The target is small ribosomal subunit protein bS16 from the Parcubacteria group: MLKIRFQRVGRKNQPHFRLVLTESTSSAKKKAKEILGFYDPVKKTSNVDPDRVKYWIDRGAQPSSTAHNFLVTKKVIEAKKIPVHKKAKPKEQVSTHNPQAAQPATPSPTA

The starting design is a 90-residue minibinder: SEEELEALEERARNAISFGRLFLEMNLEEGDPEYASPEALRAMIAEGEDNIEDVNDLLRKGVPRYRAELLEVRAMLQDGVALLRAALAAQ

The site combines an aromatic patch on the target's strands (Phe6, Phe17, Tyr39), a helix bearing Ser65, Thr66, Asn69 and Phe70, and the basic residues Arg8, Lys12 and Lys44. The binder lays its first helix across this surface, while its second helix reaches target Ser65, Thr66 and Ile82. All structures and effects on binding described here come from computation rather than measurement.

## Design 1

With p.Glu24Arg and p.Glu29Gln, the binder scores far below the starting design. Binder Glu24 normally hydrogen-bonds to target Tyr39 and forms a salt bridge with Lys44, whereas binder Glu29 only grazes the target. The variant cannot be placed reliably, but arginine plausibly turns the attraction to that lysine into repulsion.

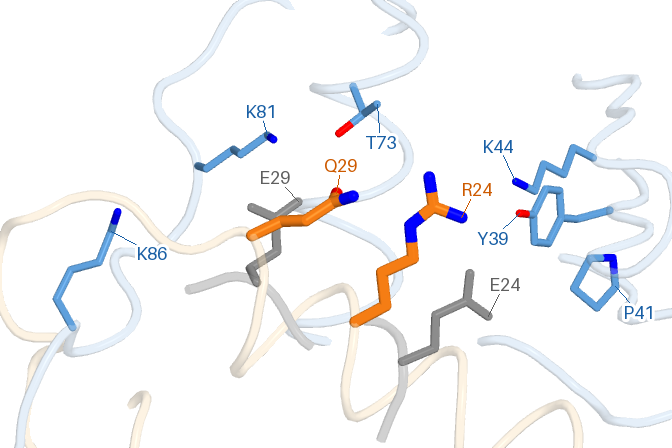
The p.Glu24Arg and p.Glu29Gln changes, with old side chains in gray, new ones in orange, and target residues including Tyr39, Lys44 and Thr73 in blue. Only one of the repeated predictions is pictured each time, with dashes for its possible hydrogen bonds; the text counts only contacts that most of the models share.

## Design 2

Predicted affinity falls sharply with p.Glu10Asp and p.Glu46Met. In the starting binder, Glu10 pairs with target Lys29, and binder Glu46 hydrogen-bonds to the backbone of target Ser65 and Thr66. No dependable pose emerges. Aspartate has a shorter reach and methionine is a poor hydrogen-bond acceptor, so either could contribute.

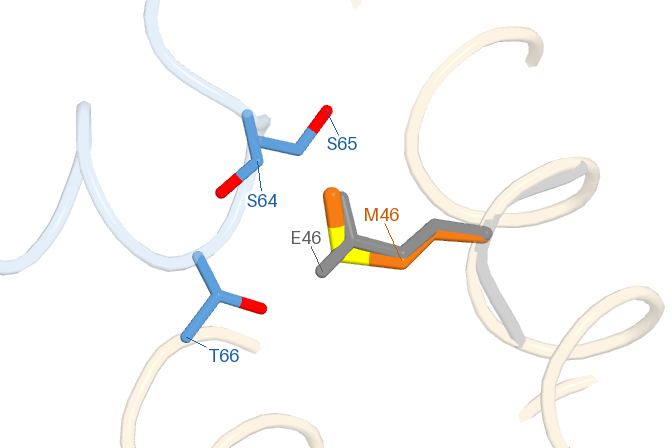
The p.Glu46Met change, overlaid on the earlier pose beside target Ser64, Ser65 and Thr66.

## Design 3

Combining p.Ser17Glu with p.Tyr34Glu gives a design that scores below the start. Binder Ser17 fits against target Arg8 and Phe17, hydrogen-bonding to the arginine, while binder Tyr34 sits at the periphery. Glutamate may be too large for the serine's place despite its complementary charge, although the new arrangement is uncertain.

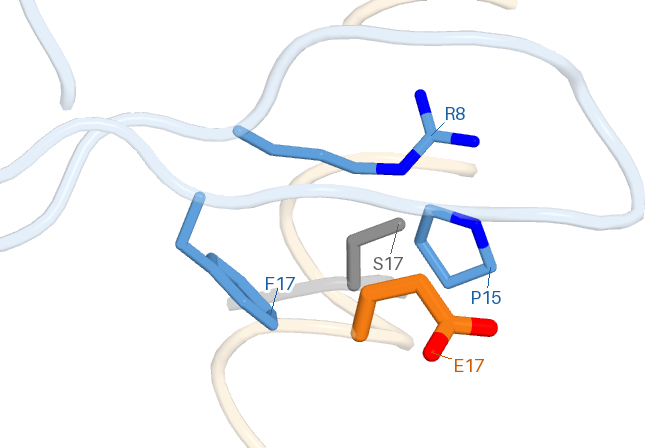
The p.Ser17Glu change among target Arg8, Pro15 and Phe17.

## Design 4

After p.Leu27Glu and p.Ala39Leu, predicted affinity falls. Binder Leu27 has no consistent partner, but Ala39, on the second helix, rests against target Ile82. Crowding by the larger leucine is possible, though without a reliable pose the contacts cannot settle the cause.

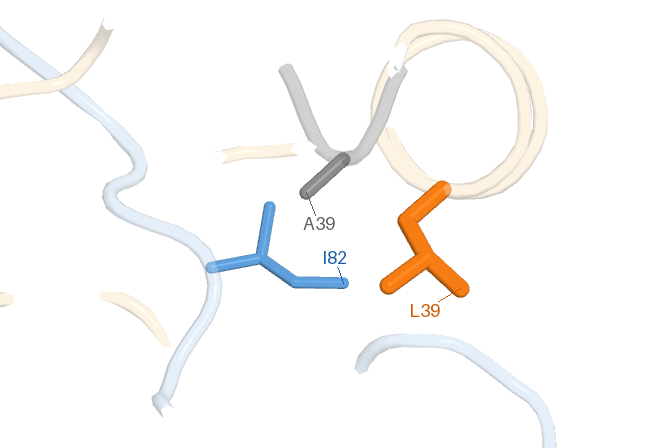
The p.Ala39Leu change next to target Ile82.

## Design 5

The design carrying p.Glu33Tyr and p.Arg64His scores far below the start. Both positions lie in binder loops, with Glu33 skimming the target's Pro83 to His85 stretch and Arg64 near the target's like-charged Lys12. Easing that repulsion might be expected to help, yet no convincing complex results, and the old contacts do not explain the loss.

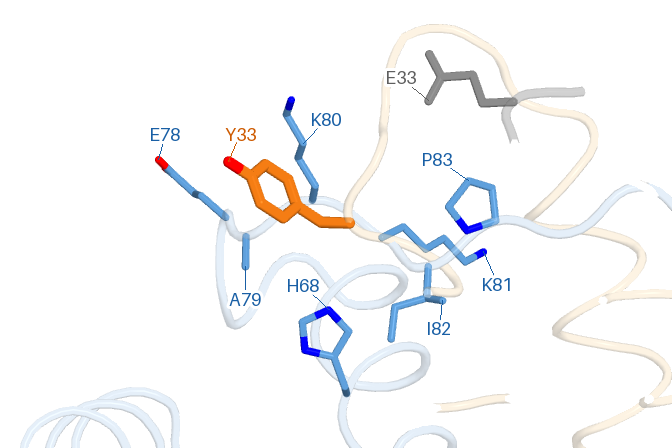
The p.Glu33Tyr change, superimposed on the earlier pose near target His68 and Glu78 through Pro83.

## Design 6

The changes p.Glu29Arg and p.Glu46Gln bring a steep fall in predicted affinity. The variant's placement is unresolved, but glutamine removes the charge with which binder Glu46 meets the backbone of target Ser65 and Thr66. Arginine also adds positive charge to a binder loop that brushes target Lys81, so both changes are suspect.

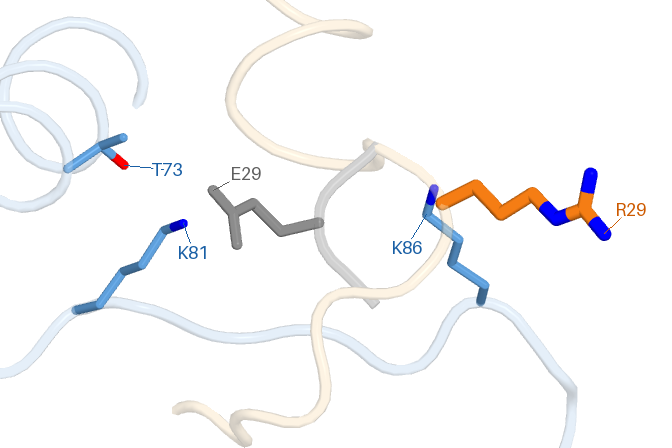
The p.Glu29Arg change, overlaid on the earlier pose with target Thr73, Lys81 and Lys86.

## Design 7

With p.Glu29Gln and p.Leu40Ile, predicted affinity rises, making this the best design so far, and both changes carry forward. Binder Gln29 only grazes target Thr73, and binder position 40 has no lasting target contact before or after. The pose adjusts, and binder Arg13 stops packing against target Arg8, but nothing here clearly explains the gain. Since p.Glu29Gln is tolerated here, p.Glu24Arg becomes the likelier cause of the loss in design 1.

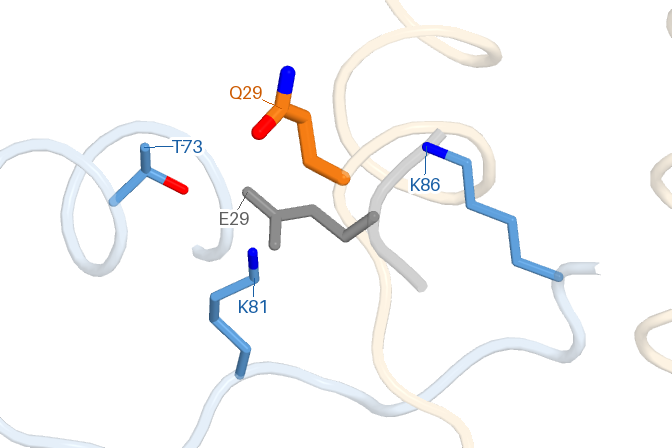
The p.Glu29Gln change near target Thr73, Lys81 and Lys86, with the old binder superimposed on the new pose.

## Design 8

Adding p.Arg13Glu and p.Gln90Ser yields a variant that scores far below design 7. Binder Arg13 lies near the positive charges of target Arg8 and Lys12. In a shifted pose, its replacement gains a salt bridge to target Arg8 and a hydrogen bond to the backbone of target Asn13, while the binder's terminal residue remains without a steady partner. These apparently favorable contacts leave the loss unexplained.

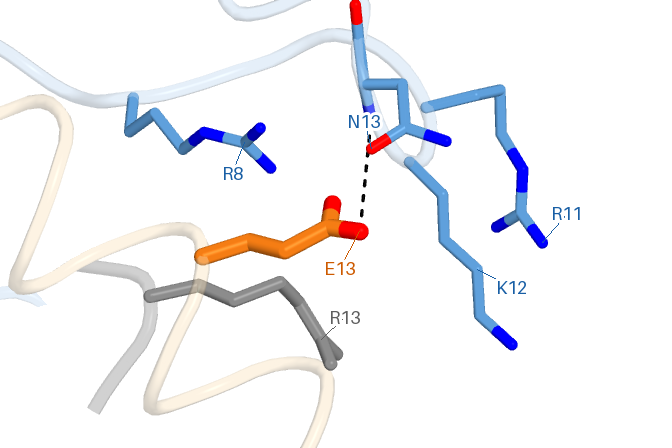
The p.Arg13Glu change beside target Arg8, Arg11, Lys12 and Asn13.

## Design 9

Predicted affinity falls when p.Asn26Gln accompanies p.Leu83Asn. Binder Asn26 hydrogen-bonds to target Thr66 and Asn69, whereas the longer glutamine lies against target Val84 in an altered pose. The lost bonds may outweigh a new one from binder Asn83, on the third helix, to the backbone of target His85.

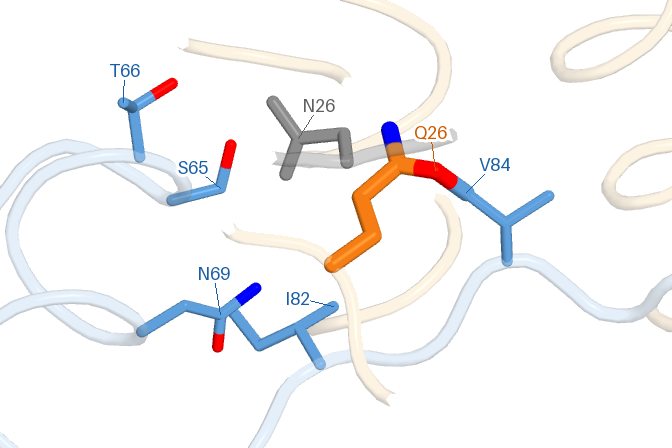
The p.Asn26Gln change with target Ser65, Thr66, Asn69, Ile82 and Val84.

## Design 10

Together, p.Leu27Pro, p.Asp31Glu and p.Ala35Leu score far below the best design so far. None of the replaced residues holds a steady target contact, and the new ones make glancing contacts at most. However, binder Asn26 loses its hydrogen bonds to target Thr66 and Asn69, with the latter now bonding to the backbone of binder Met25. Proline, which lacks a backbone amide hydrogen, may distort the end of the first helix.

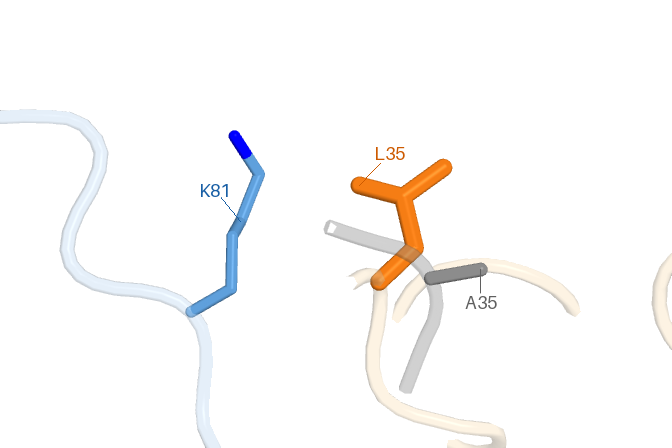
The p.Ala35Leu change near target Lys81, with the old binder overlaid on the new pose.

## Design 11

The pair p.Met25Leu and p.Gln29Asp makes predicted affinity fall markedly. Binder Met25 nestles against target Tyr39, Thr66 and Phe70, and leucine trades the Tyr39 contact for Phe6 as the pose moves. Binder Asp29 merely brushes target Lys86 and Lys87. Branched leucine may fit this surface less well than methionine, though its effect is not isolated.

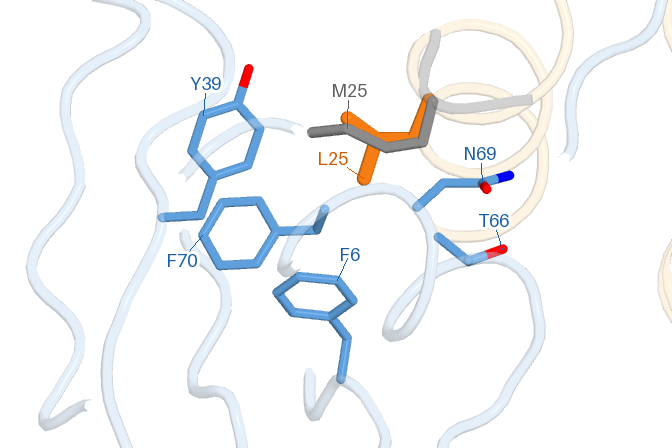
The p.Met25Leu change among target Phe6, Tyr39, Thr66, Asn69 and Phe70.

## Design 12

A design with p.Phe18Trp, p.Leu21Trp and p.Ala35Trp scores far below design 7. Binder Phe18 and Leu21 already cover target Phe6 and Phe17, while binder Ala35 has no regular partner. The variant finds no trustworthy pose, perhaps because two bulky indole rings on one helix face prevent it from seating.

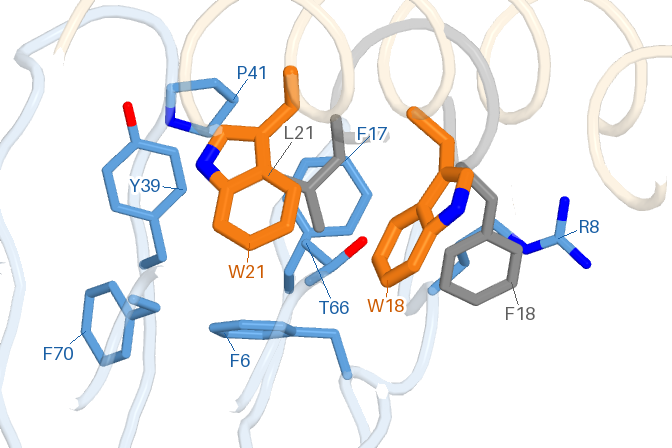
The p.Phe18Trp and p.Leu21Trp changes facing target residues including Phe6, Arg8, Phe17 and Tyr39.

## Design 13

With p.Leu21Ile and p.Tyr34Trp, predicted affinity falls steeply. Binder Leu21 sits centrally among target Phe6, Phe17, Tyr39 and Thr66, whereas binder Tyr34 only skims the target. The new contacts are uncertain, but isoleucine branches closer to the backbone and may spoil the central fit. The tryptophan could also contribute.

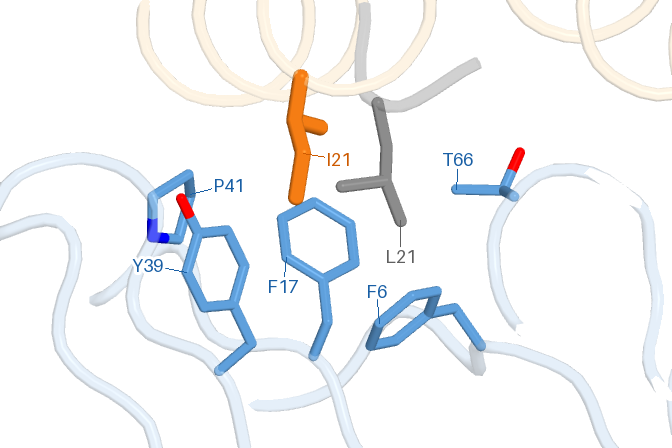
The p.Leu21Ile change with target Phe6, Phe17, Tyr39, Pro41 and Thr66.

## Design 14

The combination of p.Arg13Met, p.Met25Phe and p.Leu27Val scores above design 7 and becomes the best design so far. In the adjusted pose, binder Met13 lies along target Arg8 and Lys12 without bringing a like charge. Binder Phe25 keeps the contacts with target Tyr39, Thr66 and Phe70 and extends to Asn69 and Thr73, while binder Val27 has no stable partner. Less repulsion and broader packing are both plausible reasons, and all three changes carry forward.

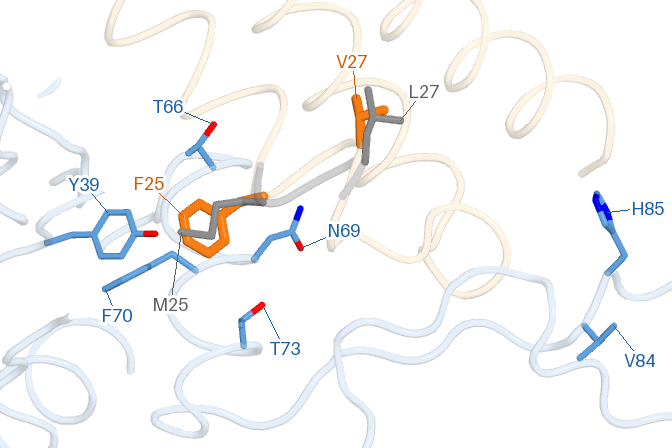
The p.Met25Phe and p.Leu27Val changes with target residues including Tyr39, Thr66, Asn69, Phe70 and Thr73.

## Design 15

Predicted affinity falls far below that of design 14 with p.Met13Phe, p.Glu46His and p.Gln90Lys. The replaced residues meet, respectively, target Arg8 and Lys12, Ser65 and Thr66, and His85. The variant cannot be positioned with confidence. As in designs 2 and 6, a large loss accompanies the removal of binder Glu46, suggesting that its hydrogen bonds matter, although other changes are present each time.

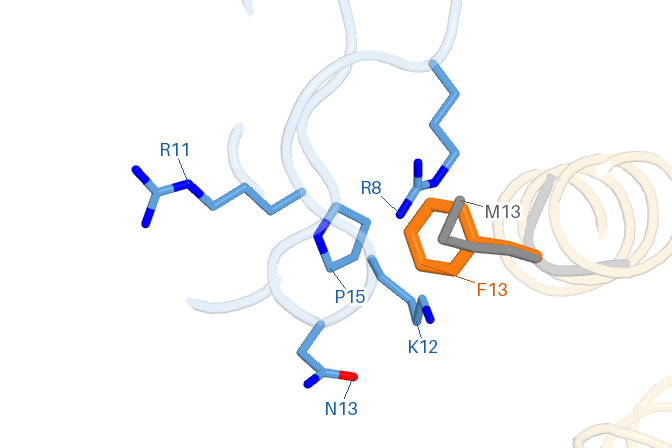
The p.Met13Phe change, overlaid on the earlier pose near target Arg8, Arg11, Lys12, Asn13 and Pro15.

## Design 16

The changes p.Ser17Ala and p.Met75Glu leave predicted affinity essentially level, and neither is kept. Binder Ala17 still touches target Arg8 and Phe17 but loses the hydrogen bond to the arginine. Binder Asn14 forms one instead as the pose shifts, which may compensate. Position 75, on the binder's third helix, makes no persistent target contact in either form.

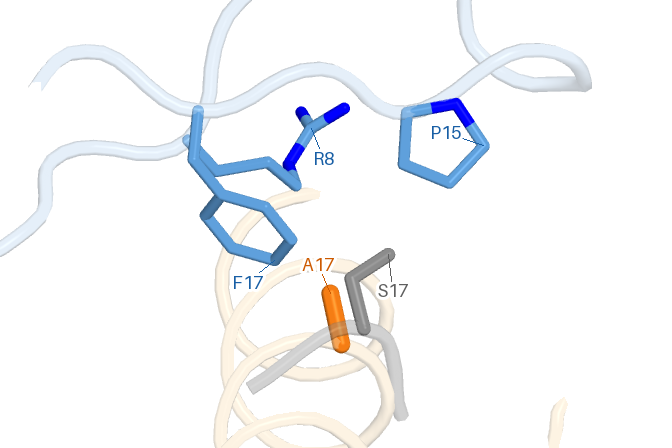
The p.Ser17Ala change beside target Arg8, Pro15 and Phe17.

## Design 17

With p.Phe18Leu and p.Leu82Lys, the binder scores above design 14, and both changes carry forward. Binder Leu18 retains target Phe6 and Phe17 but gives up Gln7 and Arg8, and the pose moves. Binder position 82 has no consistent target contact before or after. The smaller leucine may let the first helix settle better, but the credit cannot be divided between the changes.

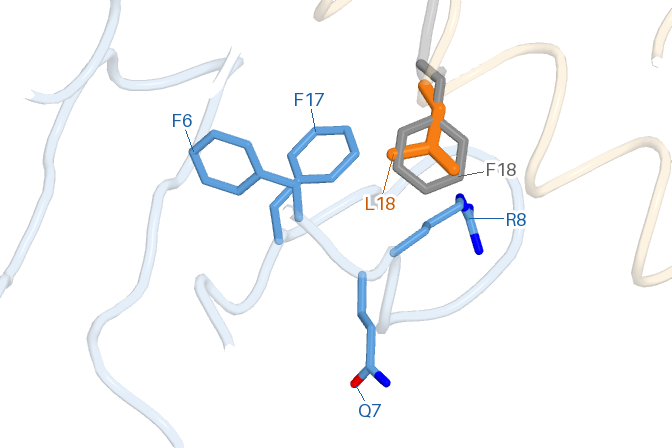
The p.Phe18Leu change with target Phe6, Gln7, Arg8 and Phe17.

## Design 18

Relative to design 17, p.Leu21Phe and p.Glu33Ala cause a large fall in predicted affinity. Binder Phe21 meets the same target residues as leucine, and binder position 33 has no steady contact either way. In the shifted pose, however, binder Glu24 loses its hydrogen bond and packing with target Tyr39, and binder Phe25 loses target Thr66. The larger ring probably displaces its neighbors from their partners.

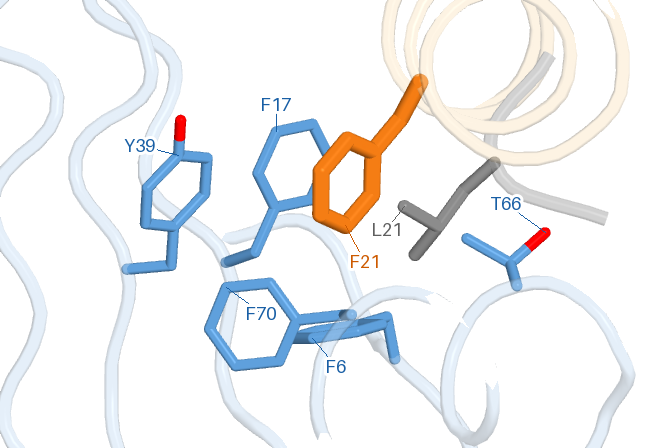
The p.Leu21Phe change among target Phe6, Phe17, Tyr39, Thr66 and Phe70.

## What the predictions favor

Design 17 is the best overall and scores far above the start: SEEELEALEERAMNAISLGRLFLEFNVEQGDPEYASPEAIRAMIAEGEDNIEDVNDLLRKGVPRYRAELLEVRAMLQDGVAKLRAALAAQ

It carries p.Arg13Met, p.Phe18Leu, p.Met25Phe, p.Leu27Val, p.Glu29Gln, p.Leu40Ile and p.Leu82Lys, and its interface is predicted with confidence.

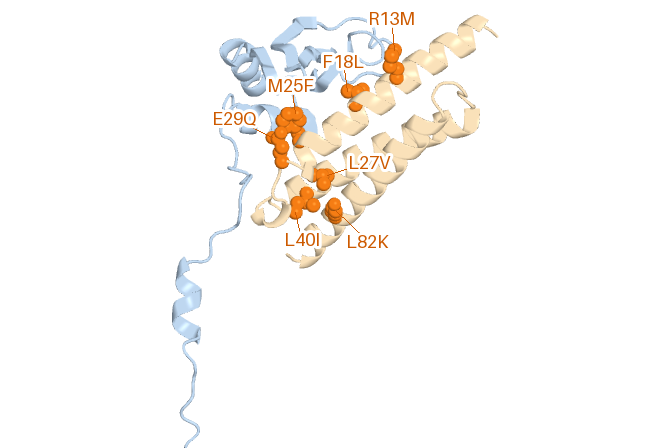
The final complex, with the target in pale blue, the binder in pale orange, and side chains that differ from the start as orange spheres.

The predictions favor a binder whose first helix presents a closely sized hydrophobic face. Leucines at positions 18 and 21 cover target Phe6 and Phe17, and phenylalanine at 25 spans target Tyr39 and the helix from Thr66 to Thr73. Beside target Arg8, they favor uncharged methionine at binder position 13 and a small residue, serine or alanine, at 17.

Around this core, the favored binder keeps three polar anchors: Glu24 for target Tyr39 and Lys44; Asn26 for target Ser65, Thr66 and Asn69; and Glu46 for target Ser65 and Thr66, where a carboxylate suits the backbone amides at the start of a helix.

Because the changes come in groups, preferences at single positions remain inferences. With that limit, the predictions argue against replacing these anchors, enlarging or reshaping binder Leu21, putting proline in the first helix, or placing glutamate at binder position 13 or 17 simply because the neighboring target surface is basic.